# Reading a nanobody's interface with the phosphatase YihX

The surface this nanobody covers is largely helical: a patch of proline, valine and glycine, bordered by acidic side chains, a loop and a stretch of strand. It belongs to alpha-D-glucose-1-phosphate phosphatase YihX from Alphaproteobacteria. All structures and binding outcomes here are computed estimates, and none has been tested experimentally.

Target sequence: MKAVVFDIGNVLIRWDPYLAWLDDLGSRSAVTEFLTRVEFFDRNLRADGGETFADLAAELDNAEDQRRLSAYVERYAATVPDKIEGTWQLLYRLKEQGRQVHAITNWSAETWPVGVGTHPELGEVFDVTVVSGQEKLLKPQPEIFHRLCERAGLTPQDCIFVDDTLKNVEGARAVGMDAIHFTTPQAFEAALNERDLL

Starting nanobody: QVQLQESGGGLVQAGGSLRLSCAASGRNLSDYAIAWFRQTPGKEREFVAAIIPEDDRTLYADSVKGRLTISRGNAKNTVSLQMNVLKPDDTAVYYCAALDSSEGHNRLYWGQGTQVTVSS

A model of the two together, with the target as the first chain:
């Protein structure tokens, strides 16, 4: 019986980092300017790899930008407002069949507990959850996929991986997993049906 | 396996205070992210406050900021929730939860809950 391995961000939980600063900065345009100036997405990937937001903010020249970036952890709950309900329904159907479900997520070790506090299902539904910031490994590195398999007692061939980021899908395939590029819950359902998993 | 027990609930007048405690057995709470949730009948559990293990950073729901304070109790493997200026809307069962990140499980463990009732 194949195990299904989920990405979390923009597969199960919508992530909109703009919401961390929208009230403070007044508009999405102002938030765009801030995120661009501080290279937020590149820095966030480093946080997903294990760096702290305090250390990342300390690299900035502007003190207000430092304070604003370092406050991201405090504001993180606002950035994950919604479950993607269609995907959750499919996850529960897979579990009801007795199938293992696991997660591999690129997520900072600082903000992961905030995400679980906001959506406690994230601490309840997975048999194994690999969090990149805890492991200091990132998708699509082969090592993170092997880490999941080692902890779950599986081989890559036992796994079907689903992720909205094509490079991560390709990384899973490169280590021998089947993988699905997530676009919508409906497309994911169709891909599961094609594999006779529903 | 961590086991959690809440205490300190009860009946209190609006404007009053209570101190909830979450005690653990089996594991040291200083290594866990600890959160308080509350639930009223017919509603989903609502996040209240959390304390994060690396730097003991605290987080609060907007509805409770400035009135509730989460802290670690050093002596007895406990986490406390100090609740001030209580309102009838704070009436709920309060749950302690611990996020176990050890061994890659990333699993929440829940206590049994303690009732807080705020009378007008």

Numbering runs sequentially along each chain, without an antibody scheme. Swaps are always in the nanobody, whose binding loops are CDR1, CDR2 and CDR3, and YihX residues are marked as the target's. Each candidate is built from, and compared with, the best design so far.

## Candidate 1: Arg57→Val + Leu99→Met

Arg57 in CDR2 rests against target Val73 and forms a salt bridge with target Glu110. Leu99 in CDR3 covers target Pro113 and Val116.

The candidate ranks far worse and cannot be placed reliably on the target. Valine cannot make the salt bridge, a plausible cost, although methionine may also contribute.

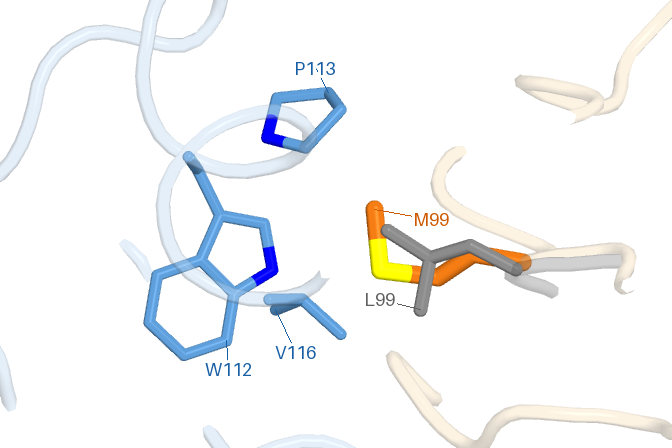
Leu99→Met beside target Trp112, Pro113 and Val116, with the old side chain gray, the new one orange and target residues blue. Each close-up shows one of several predicted models, with close polar atoms joined by dashes; the text goes by what most predictions agree on, which may be fewer bonds.

## Candidate 2: Arg57→His + Arg107→Leu

Arg57, the partner of target Glu110, changes alongside CDR3's Arg107, which hydrogen-bonds to the backbone of target Glu124 and Phe126.

A much weaker binder is expected, and its position is uncertain. Histidine is shorter and mostly neutral, and leucine's side chain cannot hydrogen-bond, so both polar attachments may suffer.

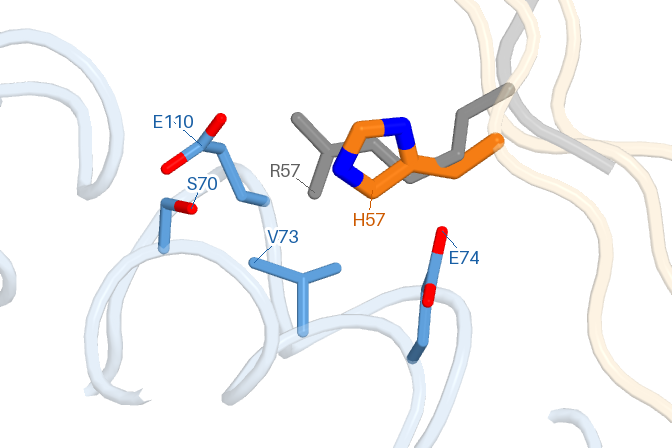
Arg57→His near target Ser70, Val73, Glu74 and Glu110.

## Candidate 3: Ala33→Phe + Arg107→Lys

Ala33 in CDR1 sets its small methyl group against target Pro113, while Arg107 reaches the target backbone at Glu124 and Phe126.

This pair ranks better, and both swaps are carried forward. Phe33 spreads over target Pro113, Val114 and Gly117, Lys107 keeps the bond to target Phe126, and Arg57 gains contact with target Glu74. Broader nonpolar coverage is a likely reason, though neither swap is tested alone.

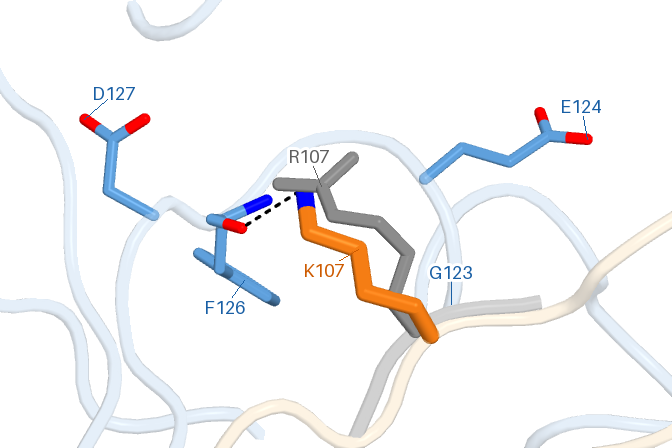
Arg107→Lys beside target Gly123, Glu124, Phe126 and Asp127.

## Candidate 4: Ser101→Tyr + Leu108→Phe

In CDR3, Ser101 hydrogen-bonds to target Gln134. Leu108 nestles among target Val116, Pro120 and Gly123, also bonding backbone to backbone with that glycine.

The result ranks far worse. Tyr101 lies against target Gln134 without the hydrogen bond. Phe108 keeps the backbone bond but packs only against target Val116, suggesting that a flat ring fits less snugly than leucine.

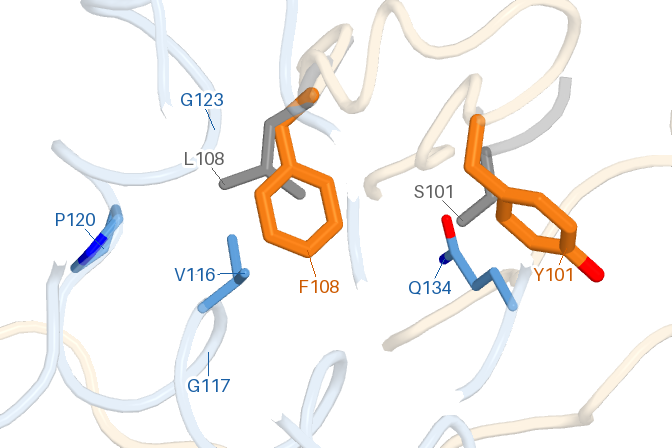
Ser101→Tyr + Leu108→Phe with target Val116, Gly117, Pro120, Gly123 and Gln134.

## Candidate 5: Arg57→Asp + Leu108→Phe

In the best design so far, Arg57 touches target Val73 and pairs with target Glu74 and Glu110. Leu108 sits against target Val116, Pro120 and Gly123.

Predicted binding is much weaker. Asp57 finds no stable partner, and although Phe108 reaches target Val116 and Pro120, the nanobody's Trp110 loses contact with that proline. Placing a negative charge near the target's glutamates probably adds repulsion.

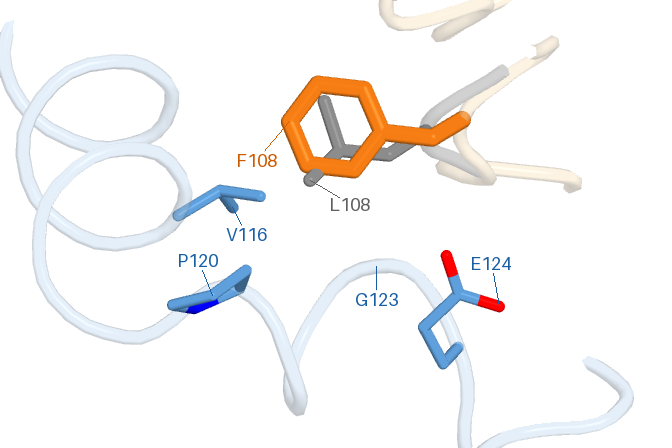
Leu108→Phe among target Val116, Pro120, Gly123 and Glu124.

## Candidate 6: Ile52→Phe + Ser101→Leu

Ile52 in CDR2 now only grazes target Val73 and Val114. Ser101 holds its hydrogen bond to target Gln134.

The candidate ranks far better and becomes the best design so far. Phe52 settles on target Val114, while Leu101 brushes target Trp112, Pro113 and Gln134. Framework Phe47 regains contact with target Gly117 and Lys107 bonds to the backbone of target Asp127, though Arg57 stops packing against target Val73 and Glu74. Better nonpolar fit may outweigh the lost serine bond, but the credit belongs to the pair.

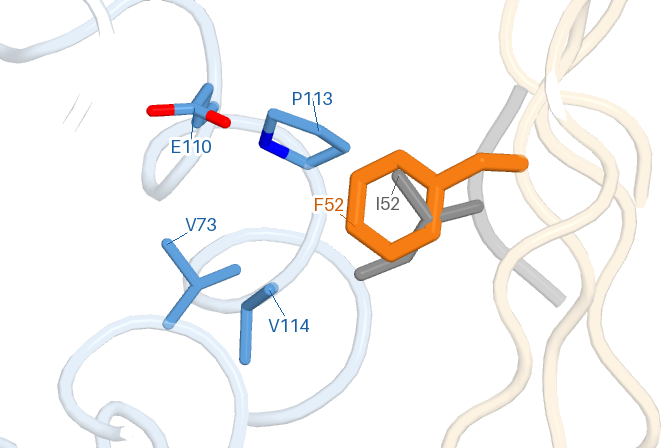
Ile52→Phe near target Val73, Glu110, Pro113 and Val114.

## Candidate 7: Gly104→Pro + His105→Ser

Gly104 in CDR3 skims target Thr129, Glu135 and Arg151. Its neighbor His105 has no lasting target contact.

The ranking is essentially unchanged, so neither swap is kept. Pro104 meets target Gln134 and Ser105 stays free, suggesting that this part of the loop tolerates some change.

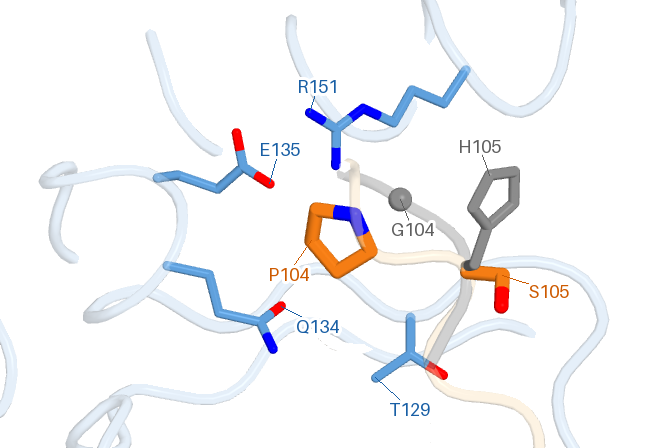
Gly104→Pro + His105→Ser with target Thr129, Gln134, Glu135 and Arg151.

## Candidate 8: Arg57→Ile + Gly104→Pro

Arg57 forms its salt bridge with target Glu110, and Gly104 lies loosely by target Thr129, Glu135 and Arg151.

This combination ranks worse. Ile57 makes no lasting contact, Pro104 leans on target Arg151, and Lys107 loses its bond to target Asp127. Since Pro104 is tolerated in the previous candidate, the missing salt bridge is the likelier cause.

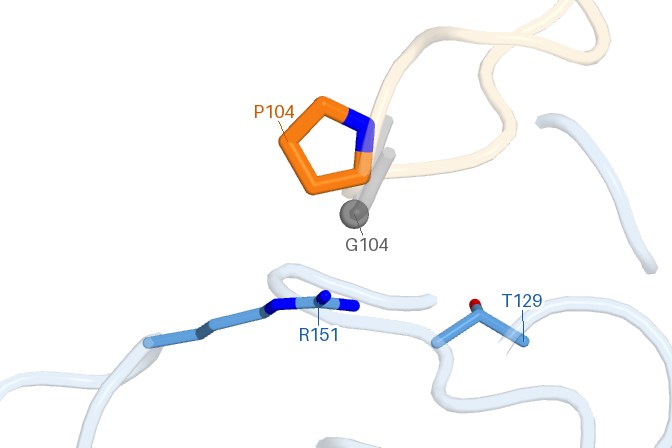
Gly104→Pro beside target Thr129 and Arg151.

## Candidate 9: Ser30→Asp + Asp56→Ser

Neither Ser30 in CDR1 nor Asp56 in CDR2 touches the target consistently.

Expected binding stays about level, and the swaps are not retained. Both replacements also remain out of contact, which probably explains the lack of effect.

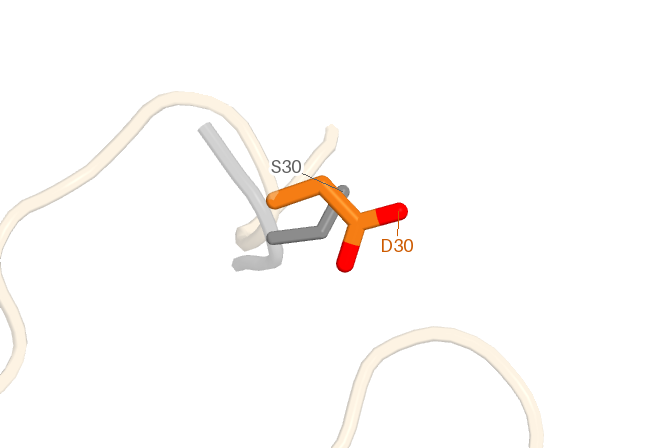
Ser30→Asp, with no target residue near enough to draw.

## Candidate 10: Arg57→Lys + Leu99→Ile

Arg57 pairs with target Glu110, and Leu99 lies over target Pro113 and Val116. Both swaps preserve chemical class.

The candidate nevertheless ranks far worse. Lys57 scarcely reaches target Glu110, Ile99 keeps leucine's partners, and Lys107 lets go of target Asp127. Arginine's reach may matter as well as its charge, though isoleucine's different branching could also carry a cost.

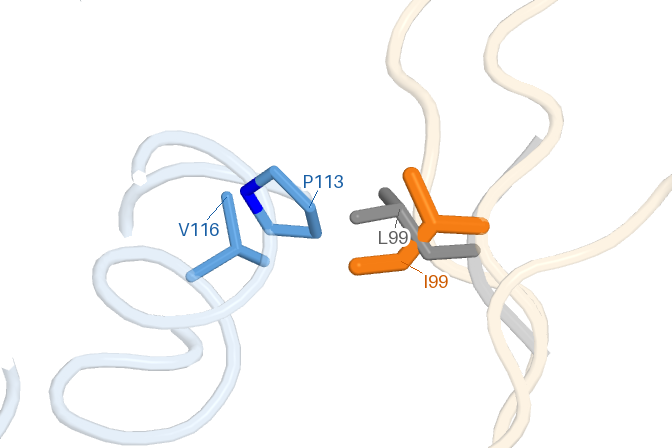
Leu99→Ile against target Pro113 and Val116.

## Candidate 11: Phe33→Ile + Leu101→Phe

Phe33 now rests on target Pro113, while Leu101 lightly touches target Trp112, Pro113 and Gln134.

This is expected to be a much weaker binder. Ile33 still meets the proline, and Phe101 only grazes target Gln134. Arg57's bridge to target Glu110 and Lys107's bond to target Asp127 disappear, hinting at a shift across the interface.

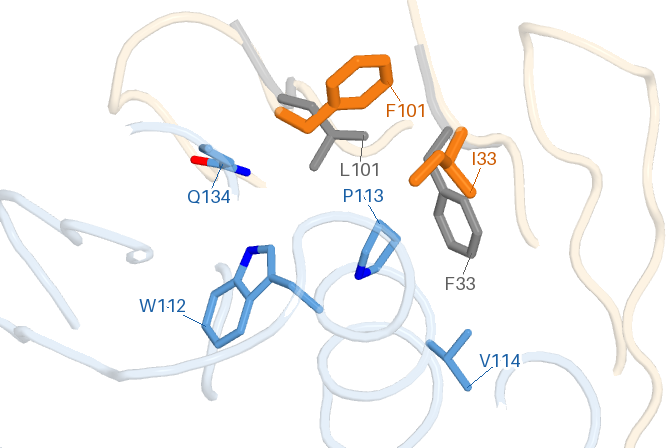
Phe33→Ile + Leu101→Phe with target Trp112, Pro113, Val114 and Gln134.

## Candidate 12: Phe33→Gly + Leu59→Asp

Phe33 covers target Pro113, and Leu59 in CDR2 lies against target Glu74 and Val114.

Together the swaps rank far worse. Gly33 loses contact, Asp59 hardly reaches target Val114, and Arg57's salt bridge breaks. Stripping nonpolar surface while adding negative charge near target Glu74 probably explains the drop.

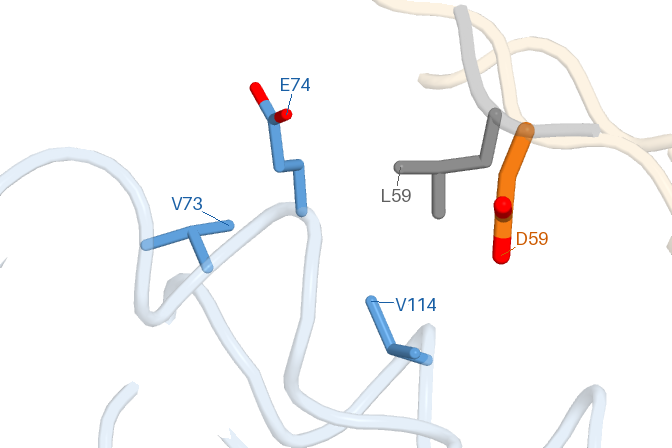
Leu59→Asp near target Val73, Glu74 and Val114.

## Candidate 13: Phe52→Arg + Leu101→Phe

Phe52 sits on target Val114, and Leu101 skims target Trp112, Pro113 and Gln134.

The prediction is a far weaker binder. Phe101 now presses against target Pro113, but Arg52 finds no stable partner. Losing the ring over the valine may be responsible, though Phe101 also appears in another poorly ranked pair.

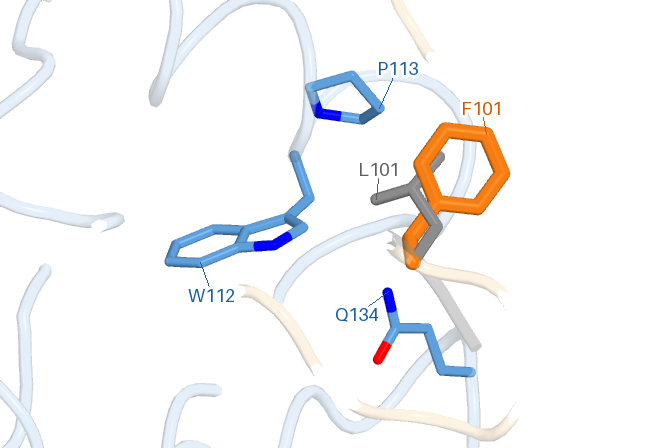
Leu101→Phe beside target Trp112, Pro113 and Gln134.

## Candidate 14: Phe33→His + Asn106→Phe

Phe33 contacts target Pro113. Asn106 in CDR3 fits against target Trp112 and Thr129, hydrogen-bonding to the target's Trp112, Gln134 and Thr129 backbone.

This candidate ranks far worse, with no dependable binding position. Phenylalanine cannot reproduce asparagine's side-chain hydrogen bonds, a likely cost, and the more polar His33 may add to it.

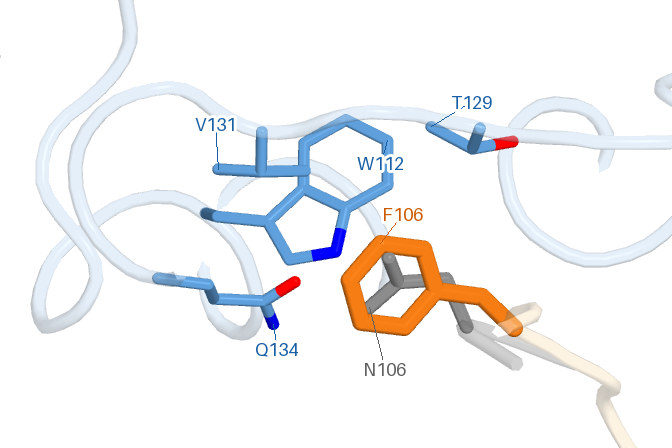
Asn106→Phe, laid onto the earlier design's pose, with target Trp112, Thr129, Val131 and Gln134.

## Candidate 15: Phe52→Trp + Lys107→Arg

Phe52 touches target Val114, and Lys107 bonds to the backbone of target Phe126 and Asp127.

The pair ranks about the same and is not carried forward. Trp52 extends to target Val73 as well as Val114, while Arg107 bonds only to target Phe126. Either both swaps are tolerated or their effects offset each other.

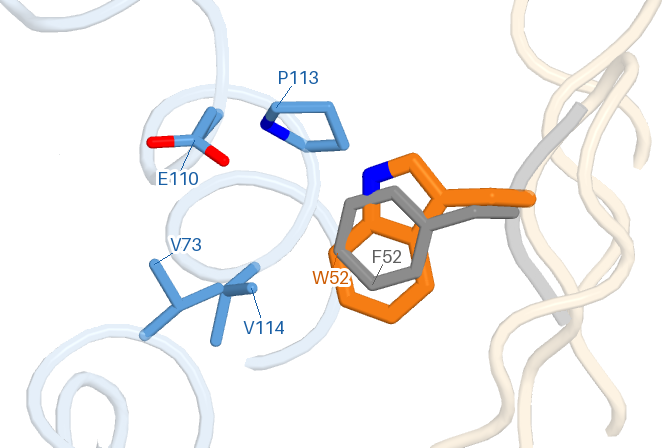
Phe52→Trp near target Val73, Glu110, Pro113 and Val114.

## Candidate 16: Phe52→Trp + Leu108→Ser

Phe52, on target Val114, changes this time with Leu108, which contacts target Val116, Pro120 and Gly123.

Much weaker binding is expected. Trp52 spreads across target Val73, Glu110, Pro113 and Val114. Ser108 adds a hydrogen bond to target Gly123 but leaves target Val116 and Pro120. Because Trp52 is tolerated in the previous pair, lost leucine packing is the stronger suspect.

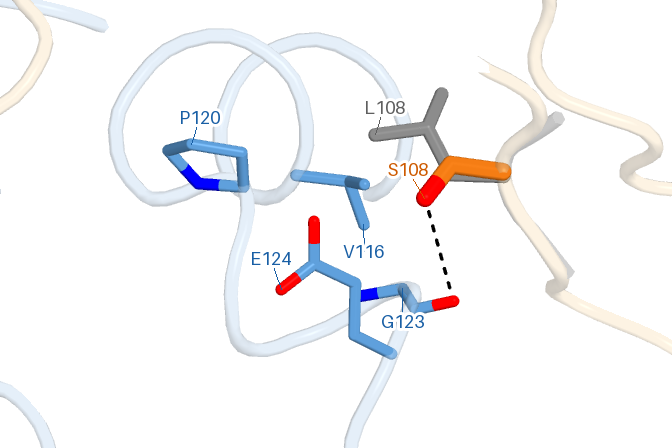
Leu108→Ser among target Val116, Pro120, Gly123 and Glu124.

## Candidate 17: Leu59→Tyr + Gly104→Glu

Leu59 meets target Glu74 and Val114, while Gly104 brushes target Thr129, Glu135 and Arg151.

The candidate ranks far worse, even though Glu104 forms a salt bridge with target Arg151. Tyr59 trades target Val114 for Val73, Asn106 loses packing against target Thr129, and Lys107 releases target Asp127. These disturbances may outweigh the new charge pair.

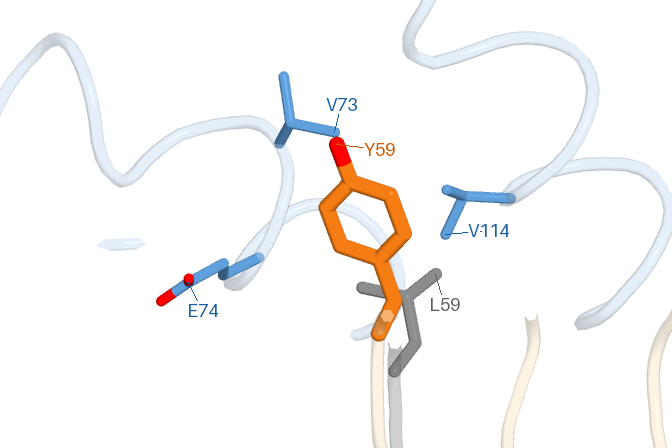
Leu59→Tyr beside target Val73, Glu74 and Val114.

## Candidate 18: Leu59→Lys + Leu108→Ile

Leu59 rests on target Glu74 and Val114, and Leu108 on target Val116, Pro120 and Gly123.

A far weaker binder is predicted. No reliable placement emerges, so contacts cannot explain the result or separate the swaps.

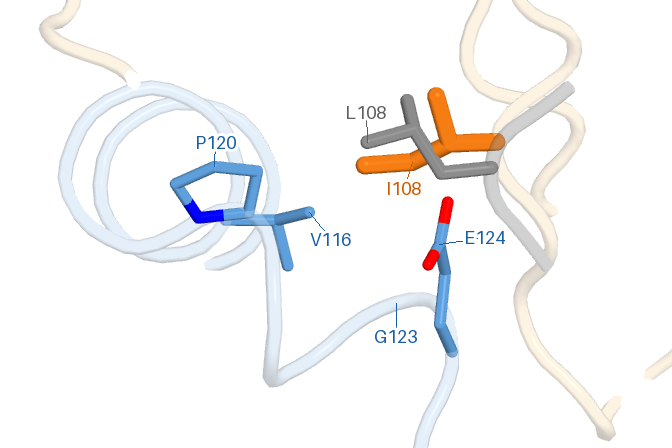
Leu108→Ile near target Val116, Pro120, Gly123 and Glu124.

## The resulting design

Candidate 6 is the best overall. It carries Ala33→Phe + Ile52→Phe + Ser101→Leu + Arg107→Lys, ranks far better than the start, and has a confidently predicted interface.

Final sequence: QVQLQESGGGLVQAGGSLRLSCAASGRNLSDYFIAWFRQTPGKEREFVAAIFPEDDRTLYADSVKGRLTISRGNAKNTVSLQMNVLKPDDTAVYYCAALDLSEGHNKLYWGQGTQVTVSS

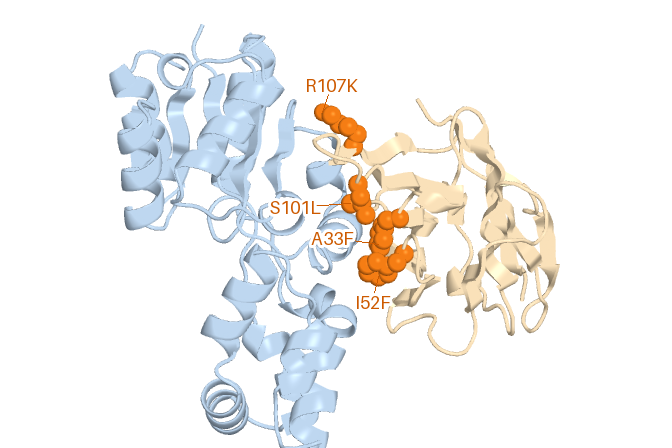
The whole final complex, with the target pale blue, the nanobody pale orange and the changed side chains as orange spheres.

## What this target wants from a binder

The predictions favor nonpolar cover over the target helix around Pro113, Val114 and Val116: phenylalanine at nanobody position 33, an aromatic ring at 52, and leucines at 59, 99 and 108. Framework Phe37, Phe47 and Trp110 extend that cover to target Gly117 and Pro120. Leu101 belongs to the favored combination but makes only light contact.

Around this center, they favor Arg57 reaching target Glu110, Asn106 bonding to target Trp112, Thr129 and Gln134, and lysine or arginine at 107 facing the target backbone at Phe126.

The predictions discourage replacing Arg57, even with lysine, giving up Asn106 or the rings at 33 and 52, placing an aromatic residue at 101, and reshaping the contact leucines. Because the swaps come in pairs, these single-position preferences remain inferences. Overall, the models favor added contact where it leaves the central packing and polar anchors in place.